Designing an antibody Fv against an AlpA family regulator

An arginine near the C-terminus is the landmark of this site on the target, an AlpA family transcriptional regulator from Burkholderiaceae. It lies just past the end of a helix, where both antibody chains reach it.

Target: MHPVISSLGTNLTDDRHLRPNAAAEYLGIGLSTLFKYAKYDPTFPKGIKLSTKCTVYSMRSLAEWVHSKRAA

Starting Fv: VH: QVQLQESGPGLVKPSETLSLTCTVSGGSINQLLLFWGWIRQPPGKGLEWIGSINAVGWTYYNPSLKSRVTISVDTSKNQFSLKMNSMTAADTAVYYCARERLNLPGDFGAISTVYFEYWGQGTLVTVSS VL: QSALTQPPSVSGAPGQRVAISCTGSSANIGAGLPVHWYQQLPRTAPKLLIYGNNKRPSGVPDRFSGSQSGTSASLVITGLQPEDEADYFCQSYDISLGAEVFGTGTKVTVL

Structure prediction before any mutation:
Amino acid sequence: MHPVISSLGTNLTDDRHLRPNAAAEYLGIGLSTLFKYAKYDPTFPKGIKLSTKCTVYSMRSLAEWVHSKRAA
Amino acid sequence: QVQLQESGPGLVKPSETLSLTCTVSGGSINQLLLFWGWIRQPPGKGLEWIGSINAVGWTYYNPSLKSRVTISVDTSKNQFSLKMNSMTAADTAVYYCARERLNLPGDFGAISTVYFEYWGQGTLVTVSS
Amino acid sequence: QSALTQPPSVSGAPGQRVAISCTGSSANIGAGLPVHWYQQLPRTAPKLLIYGNNKRPSGVPDRFSGSQSGTSASLVITGLQPEDEADYFCQSYDISLGAEVFGTGTKVTVL
């Protein structure tokens, strides 16, 4: 893992970005469930493609998505 | 196994502030689909949701109590807390803390509710002179 | 003026079937918001029994089942046992009140 990813995260202020396994863990769901929501729920945060095989998710966007799903 | 334990005074004088803490053991407080809630039950009566908080500090309050209630979280201590101002005899109840889970529906795009997955044993708070 | 209304009590003999209704409105169950159910044994905390209308958490016997239709939900206990004697509460969210709401509660008595 290159330090460049931490530089890019710093450029996006204090928001960290998570690979799919870590994003699923942060949400508290299985990886297959994360991919299901990423594919079929139009409100789910779009992954940021750093390469064809590297997608990351904003921690802030994941938190905002969960907030939007809870009836309030 | 996740366990929740309420702590705080069992007796509060009228007009004073109730302060309760819930300590979570056997699991982390950091997952986004988990919420941490307070529910109360007057003796022999039903259940009333007070409010909830998540790991990033977003709060949800019962509008009927919101003006008197503050819920906070301290993730470094695996704890969350309730403060309720201006207590009266009507606030005498068993107070429960609970772990909530957002029920993700099969209908993508829909909003949903939490369910109260694990409960503390409860602590009786009596408001009396 | 509870948002979710339940009968105050139901009873049955061991082995029988009992049903507990949870009557809501278009502001809660009728808006498509899921219903959850809790069992409260005497002098204990509530325990999750059914979530998402009809799902059982691990450890809950399959003689407990839930369903939802229109503005109402139902909890059914088949093969009623003496240890099922408890208070039962439904729960959902009410859009009008802006709150998580619990039903009025039903005491199940085993004869």

All structures and outcomes here are computed, with no experimental confirmation. Numbering is sequential along each chain; H: and L: mark heavy and light residues, and target residues have no prefix.

The arginine, R70, forms salt bridges with H:E100 and L:E100. CDR-H1 covers a hydrophobic patch around Y26, L27 and V66, CDR-H2 meets H67, and CDR-H3 stretches from Y37 and Y40 to K69 and A71. This Fv is our first working design.

In trial 1, H:F35A+H:L102F+H:G109A+H:A110G is predicted to bind far worse than the working design. Alanine at H:35 gives up the ring's packing on V66 and R70, while H:109 and H:110 lose backbone hydrogen bonds to D41 and K69. H:F102 keeps the leucine's partners, so those losses are likelier causes.

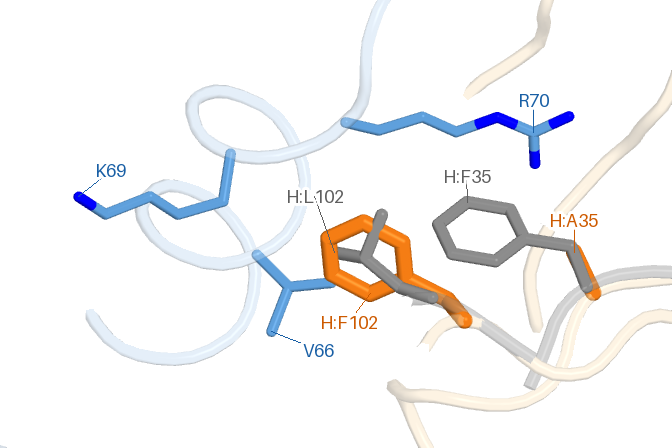
H:L102F and H:F35A near V66, K69 and R70, with old side chains gray, new ones orange and target residues blue. The close-ups each come from a single predicted structure, whose polar contacts are dashed; the description keeps to bonds found in a majority of the models.

In trial 2, H:F108Y+H:I111L+L:E100Q appears to impair modelled binding. The tyrosine loses K36 and Y37, while H:L111 stays on K69 and A71. Neutral glutamine trades the R70 salt bridge for a hydrogen bond to the A71 backbone, plausibly a poor exchange.

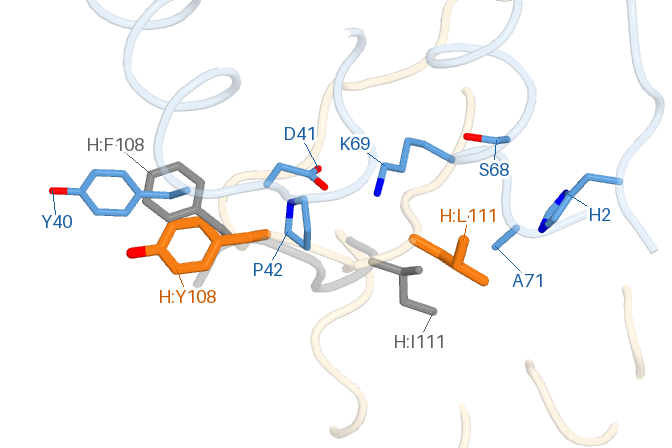
H:F108Y and H:I111L with Y40, D41, K69 and A71.

If tested, trial 3's H:L104V+H:P105H+H:A110D+H:V114Y is expected to fall far behind the working design. The original CDR-H3 residues hold Y37, K69 and R70. The variant cannot be placed reliably, so there are no new contacts to interpret.

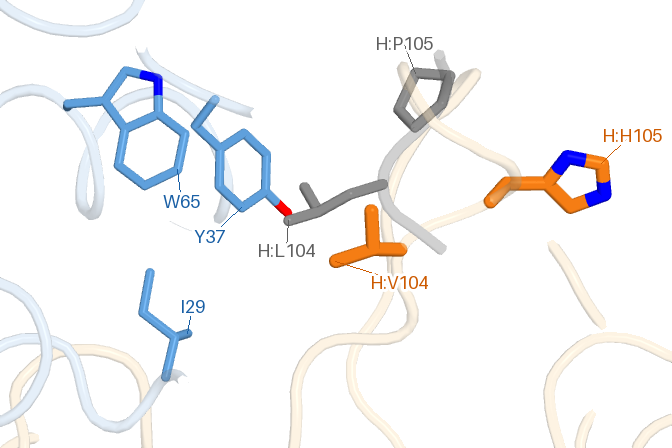
H:L104V and H:P105H near I29, Y37 and W65.

For trial 4, the prediction has H:L33I+H:Y60M+H:R101M binding much worse. CDR-H1 loses its backbone pairing with Y26 and L27, perhaps because branching close to the backbone suits H:33 poorly. Methionine at H:60 also drops the tyrosine's hydrogen bond to H67.

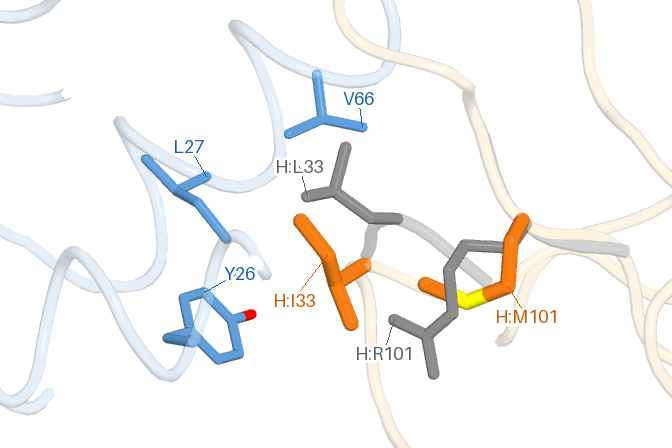
H:L33I and H:R101M with Y26, L27 and V66, the old binder overlaid on the new pose.

Trial 5's H:L32Y+H:L102F+H:L104G appears to damage predicted binding severely. H:L32 normally nestles among Y26, L27, L62, A63 and V66, where tyrosine may be too large, and glycine removes the side chain resting on Y37. Without a dependable pose, both explanations remain guesses.

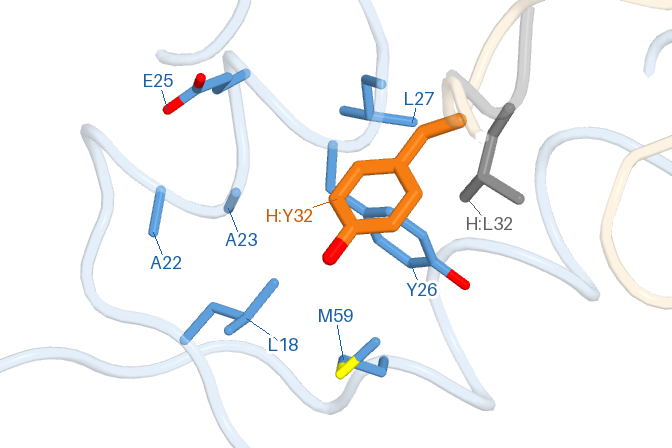
H:L32Y near E25, Y26 and L27, the variant overlaid on the earlier pose.

Trial 6, H:S52T+H:L104E+H:S112Q, is expected to trail by a wide margin. The old residues bond to R70, pack against Y37 and pair with the K69 and A71 backbone, respectively. A charge at hydrophobic H:104 may be costly, but the new complex is too uncertain to tell.

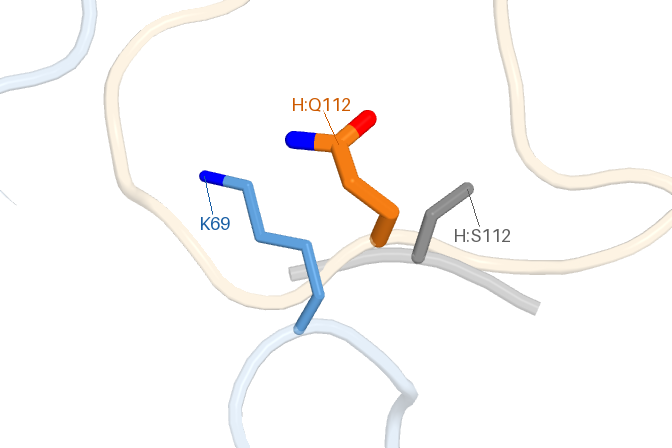
H:S112Q beside K69.

In trial 7, H:A55F+H:W58K+H:S112A is predicted to bind better and becomes the working design. Phenylalanine reaches Y26 from a position that had no stable contact, a plausible source of the gain. Lysine keeps H67 but gives up E64. H:A112 packs against K69 and preserves the backbone pairing, which needs no serine hydroxyl.

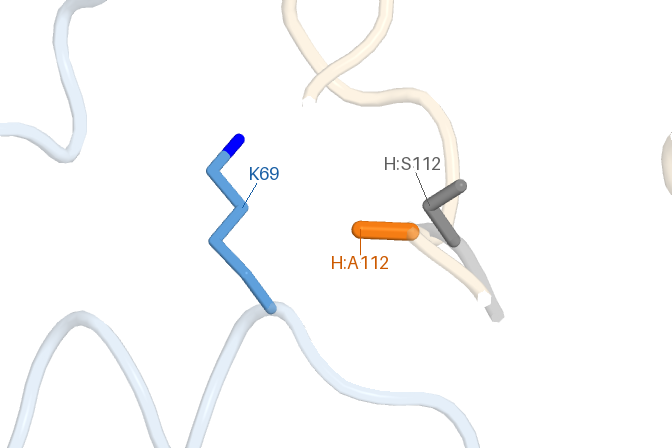
H:S112A beside K69.

In trial 8, H:L33F+H:Y60F+H:F108Y+L:Y93F appears to weaken modelled binding sharply. H:F33 still touches L27 and V66, but CDR-H1 loses its backbone bonds to Y26 and L27, suggesting that hydrophobicity alone is insufficient here. Removing the H:Y60 hydroxyl also removes its bond to H67.

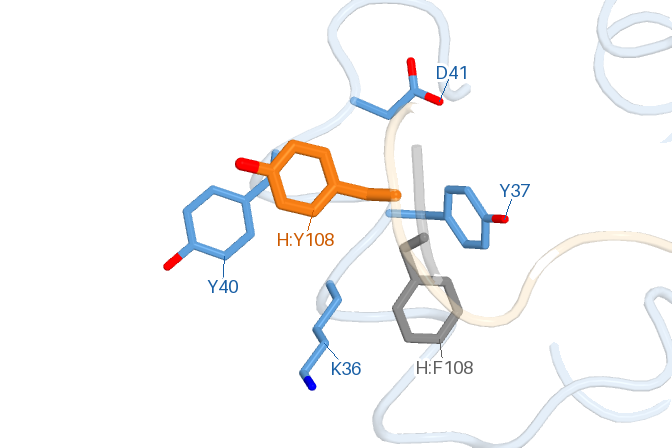
H:F108Y with K36, Y37, Y40 and D41, the old binder overlaid on the new pose.

If tested, trial 9's H:F35I+H:F108V+L:E100S is expected to finish far behind. Valine retains the partners of H:F108, but H:I35 leaves V66 and R70 for H67, and serine loses the R70 salt bridge. The pose shifts, possibly because the hold on the arginine loosens.

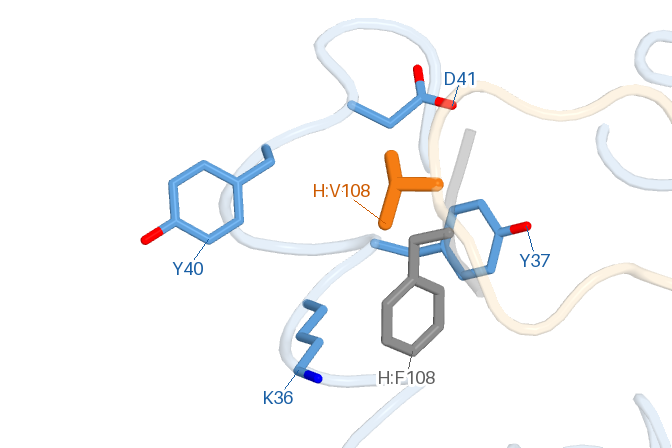
H:F108V with K36, Y37, Y40 and D41, the old binder overlaid on the new pose.

For trial 10, the prediction has H:L32S+H:A112D+L:Y93A binding far worse. Serine hydrogen-bonds to Y26 but abandons the leucine's broad hydrophobic packing, probably the main cost. H:D112 keeps its backbone pairing, while L:A93 only grazes A71 and A72.

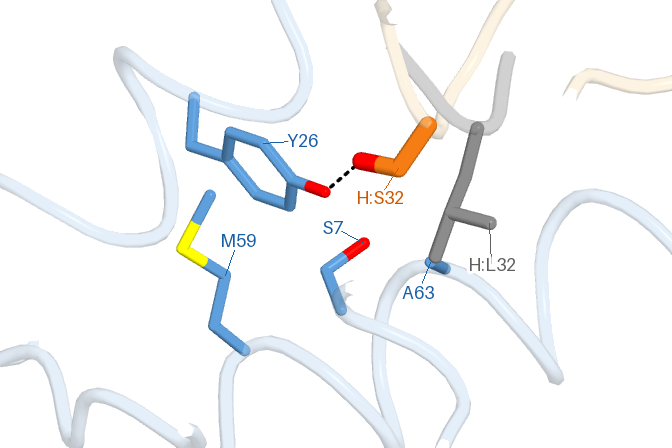
H:L32S with Y26, M59 and A63, the old binder overlaid on the new pose.

Trial 11's H:F35P+H:Y60R+H:L104V+H:T113I appears to impair computed binding greatly. It removes aromatic rings flanking R70, introduces a like charge nearby and shortens the leucine on Y37 and W65. Any of these could hurt, but no trustworthy pose emerges to separate them.

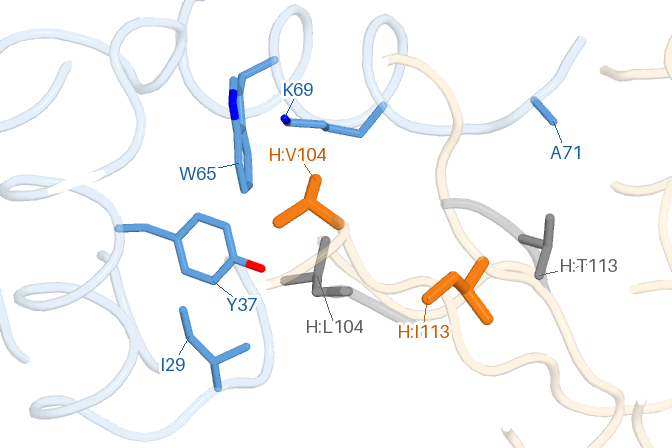
H:L104V and H:T113I with Y37, W65, K69 and A71, the variant overlaid on the earlier pose.

Trial 12, H:Y60S+H:E100W+H:I111A+L:Y93M, is expected to land far below the working design. R70 loses its H:E100 salt bridge, its hydrogen bond with H:S52 and its packing against H:F35 and H:Y60, while H:A111 no longer holds A71. Stripping the arginine's surroundings probably explains the drop.

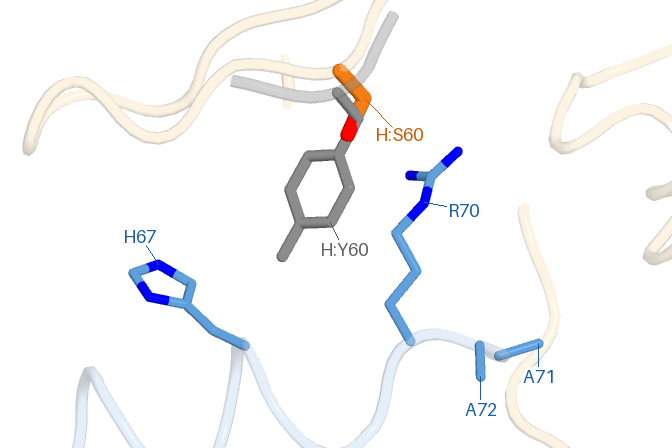
H:Y60S near H67, R70, A71 and A72.

In trial 13, H:N103P+H:F108Y+H:I111L+L:Y93A is predicted to bind better and is carried forward as the working design. H:L111 adds K69 to its A71 contact, although H:Y108 loses K36 and L:A93 largely releases A71 and A72. Elsewhere, H:L102 gains K69, H:L104 gains I29 and the H:G109 backbone bonds to D41. Proline has no lasting target contact but may shape the loop. Trial 2 shared the H:108 and H:111 changes, casting suspicion on L:E100Q there, though the backgrounds differ.

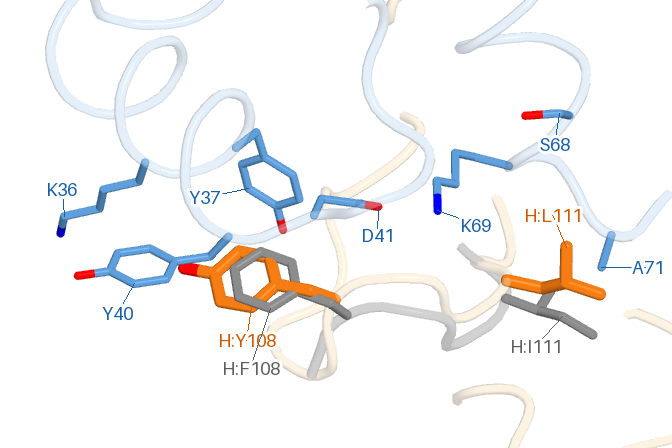
H:F108Y and H:I111L with Y37, Y40, D41, K69 and A71.

In trial 14, H:S52Q+H:G109K+H:L111Y+L:A99L appears to reduce modelled binding. Glutamine still bonds to R70 and tyrosine still covers K69 and A71, but H:109 loses its backbone bond to D41. The H:E100 salt bridge also disappears, perhaps because bulkier neighbours disturb the fit around R70.

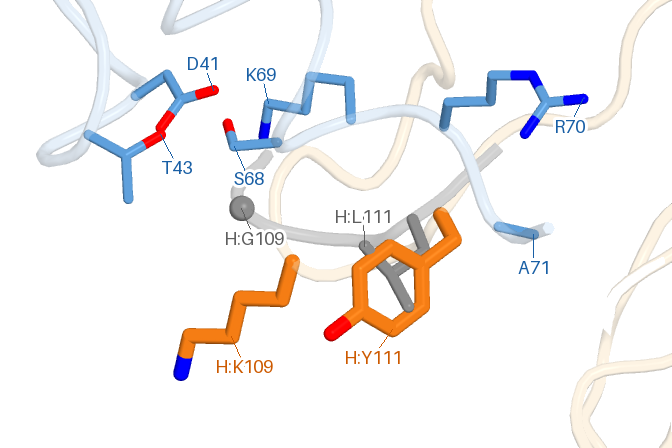
H:L111Y and H:G109K with D41, K69, R70 and A71.

If tested, trial 15's H:E100D+H:V114G+L:L33F is expected to come out about level with the working design, which stays. The shorter acid keeps the R70 salt bridge, and L:F33 remains on A71. R70 loses the H:S52 bond and most packing from H:114, suggesting that these matter less than charge pairing.

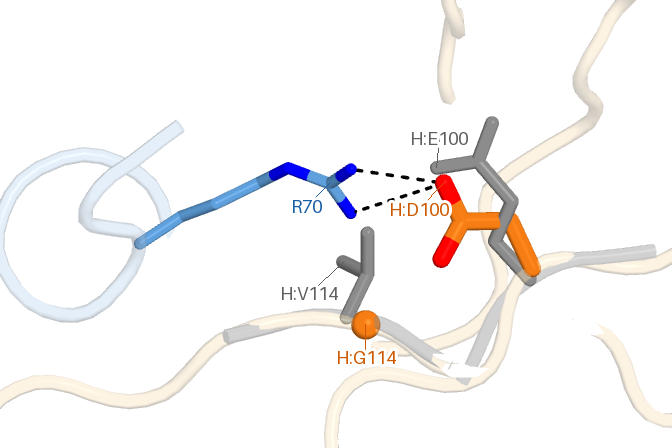
H:E100D and H:V114G around R70.

For trial 16, the prediction has H:R101K+H:L102F+H:G106F binding worse. H:F102 retains K69 and R70, while glancing contacts with G28 and Y37 fade and H:L104 leaves W65. Replacing glycine may strain the loop, but the contacts give no clear explanation.

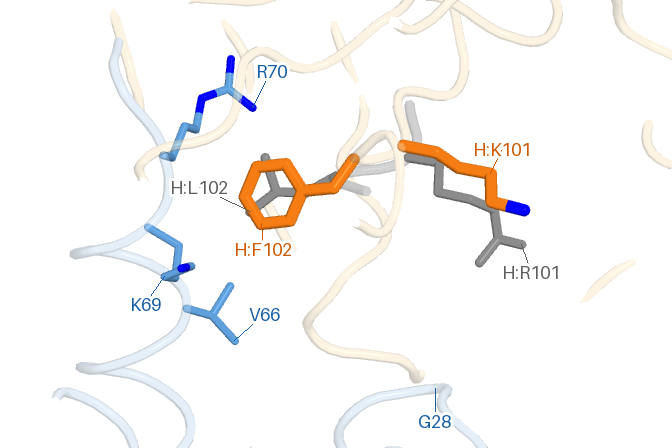
H:L102F and H:R101K with G28, V66, K69 and R70.

Trial 17's H:K58R+H:P105K+H:Y108F+L:A99M appears to leave predicted binding essentially unchanged and is not kept. Arginine adds a hydrogen bond to H67 and phenylalanine recovers K36, without net benefit. H:105 bonds to Y37 through its backbone, which may be why lysine can stand in for proline.

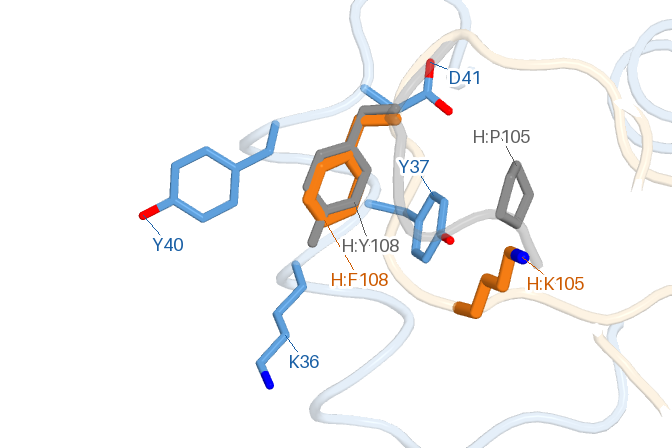
H:Y108F and H:P105K with K36, Y37, Y40 and D41.

Trial 18, H:F55H+H:Y108F+L:P57A, is expected to fall behind the working design. Histidine still lies against Y26, H:F108 again recovers K36, and L:57 stays off the interface. The contacts do not explain the loss, though a more polar ring may suit Y26 less well.

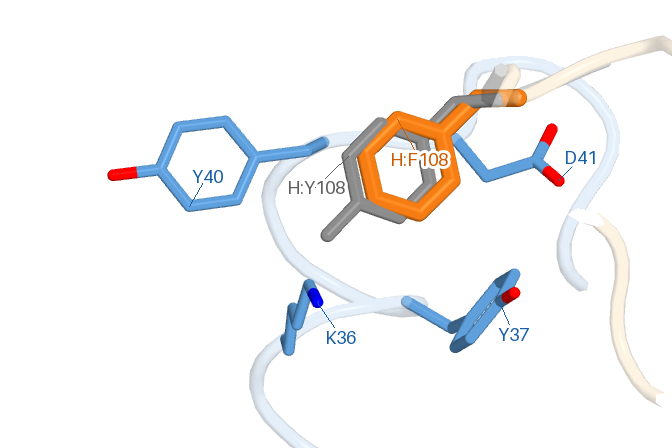
H:Y108F with K36, Y37, Y40 and D41.

The best design overall is that of trial 13, which has a confidently modelled interface and carries H:A55F+H:W58K+H:N103P+H:F108Y+H:I111L+H:S112A+L:Y93A.

Final Fv: VH: QVQLQESGPGLVKPSETLSLTCTVSGGSINQLLLFWGWIRQPPGKGLEWIGSINFVGKTYYNPSLKSRVTISVDTSKNQFSLKMNSMTAADTAVYYCARERLPLPGDYGALATVYFEYWGQGTLVTVSS VL: QSALTQPPSVSGAPGQRVAISCTGSSANIGAGLPVHWYQQLPRTAPKLLIYGNNKRPSGVPDRFSGSQSGTSASLVITGLQPEDEADYFCQSADISLGAEVFGTGTKVTVL

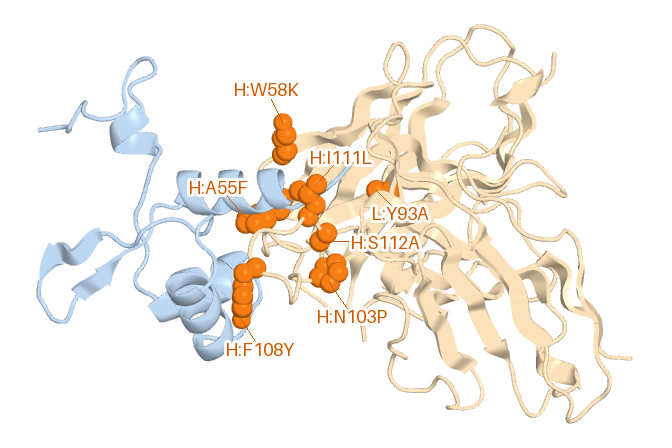
The final complex, with the target pale blue, the binder pale orange and side chains that differ from the start as orange spheres.

Because changes always come in groups, preferences at single positions are inferences. The predictions favor surrounding R70 with acids at H:100 and L:100, either glutamate or aspartate at the former, and with the rings of H:F35 and H:Y60. They favor leucines at H:32 and H:33, covering the hydrophobic patch while pairing with the Y26 and L27 backbone, and phenylalanine at H:55 against Y26. In CDR-H3 they favor leucine at H:104, an aromatic ring at H:108, an aliphatic side chain at H:111 and a small residue at H:112, with proline at H:103 possibly supporting the loop.

The predictions argue against breaking either R70 salt bridge, removing the flanking rings or pulling CDR-H1 out of its backbone pairing. They also caution against replacing H:L104, since every variant that does so lacks a reliable pose.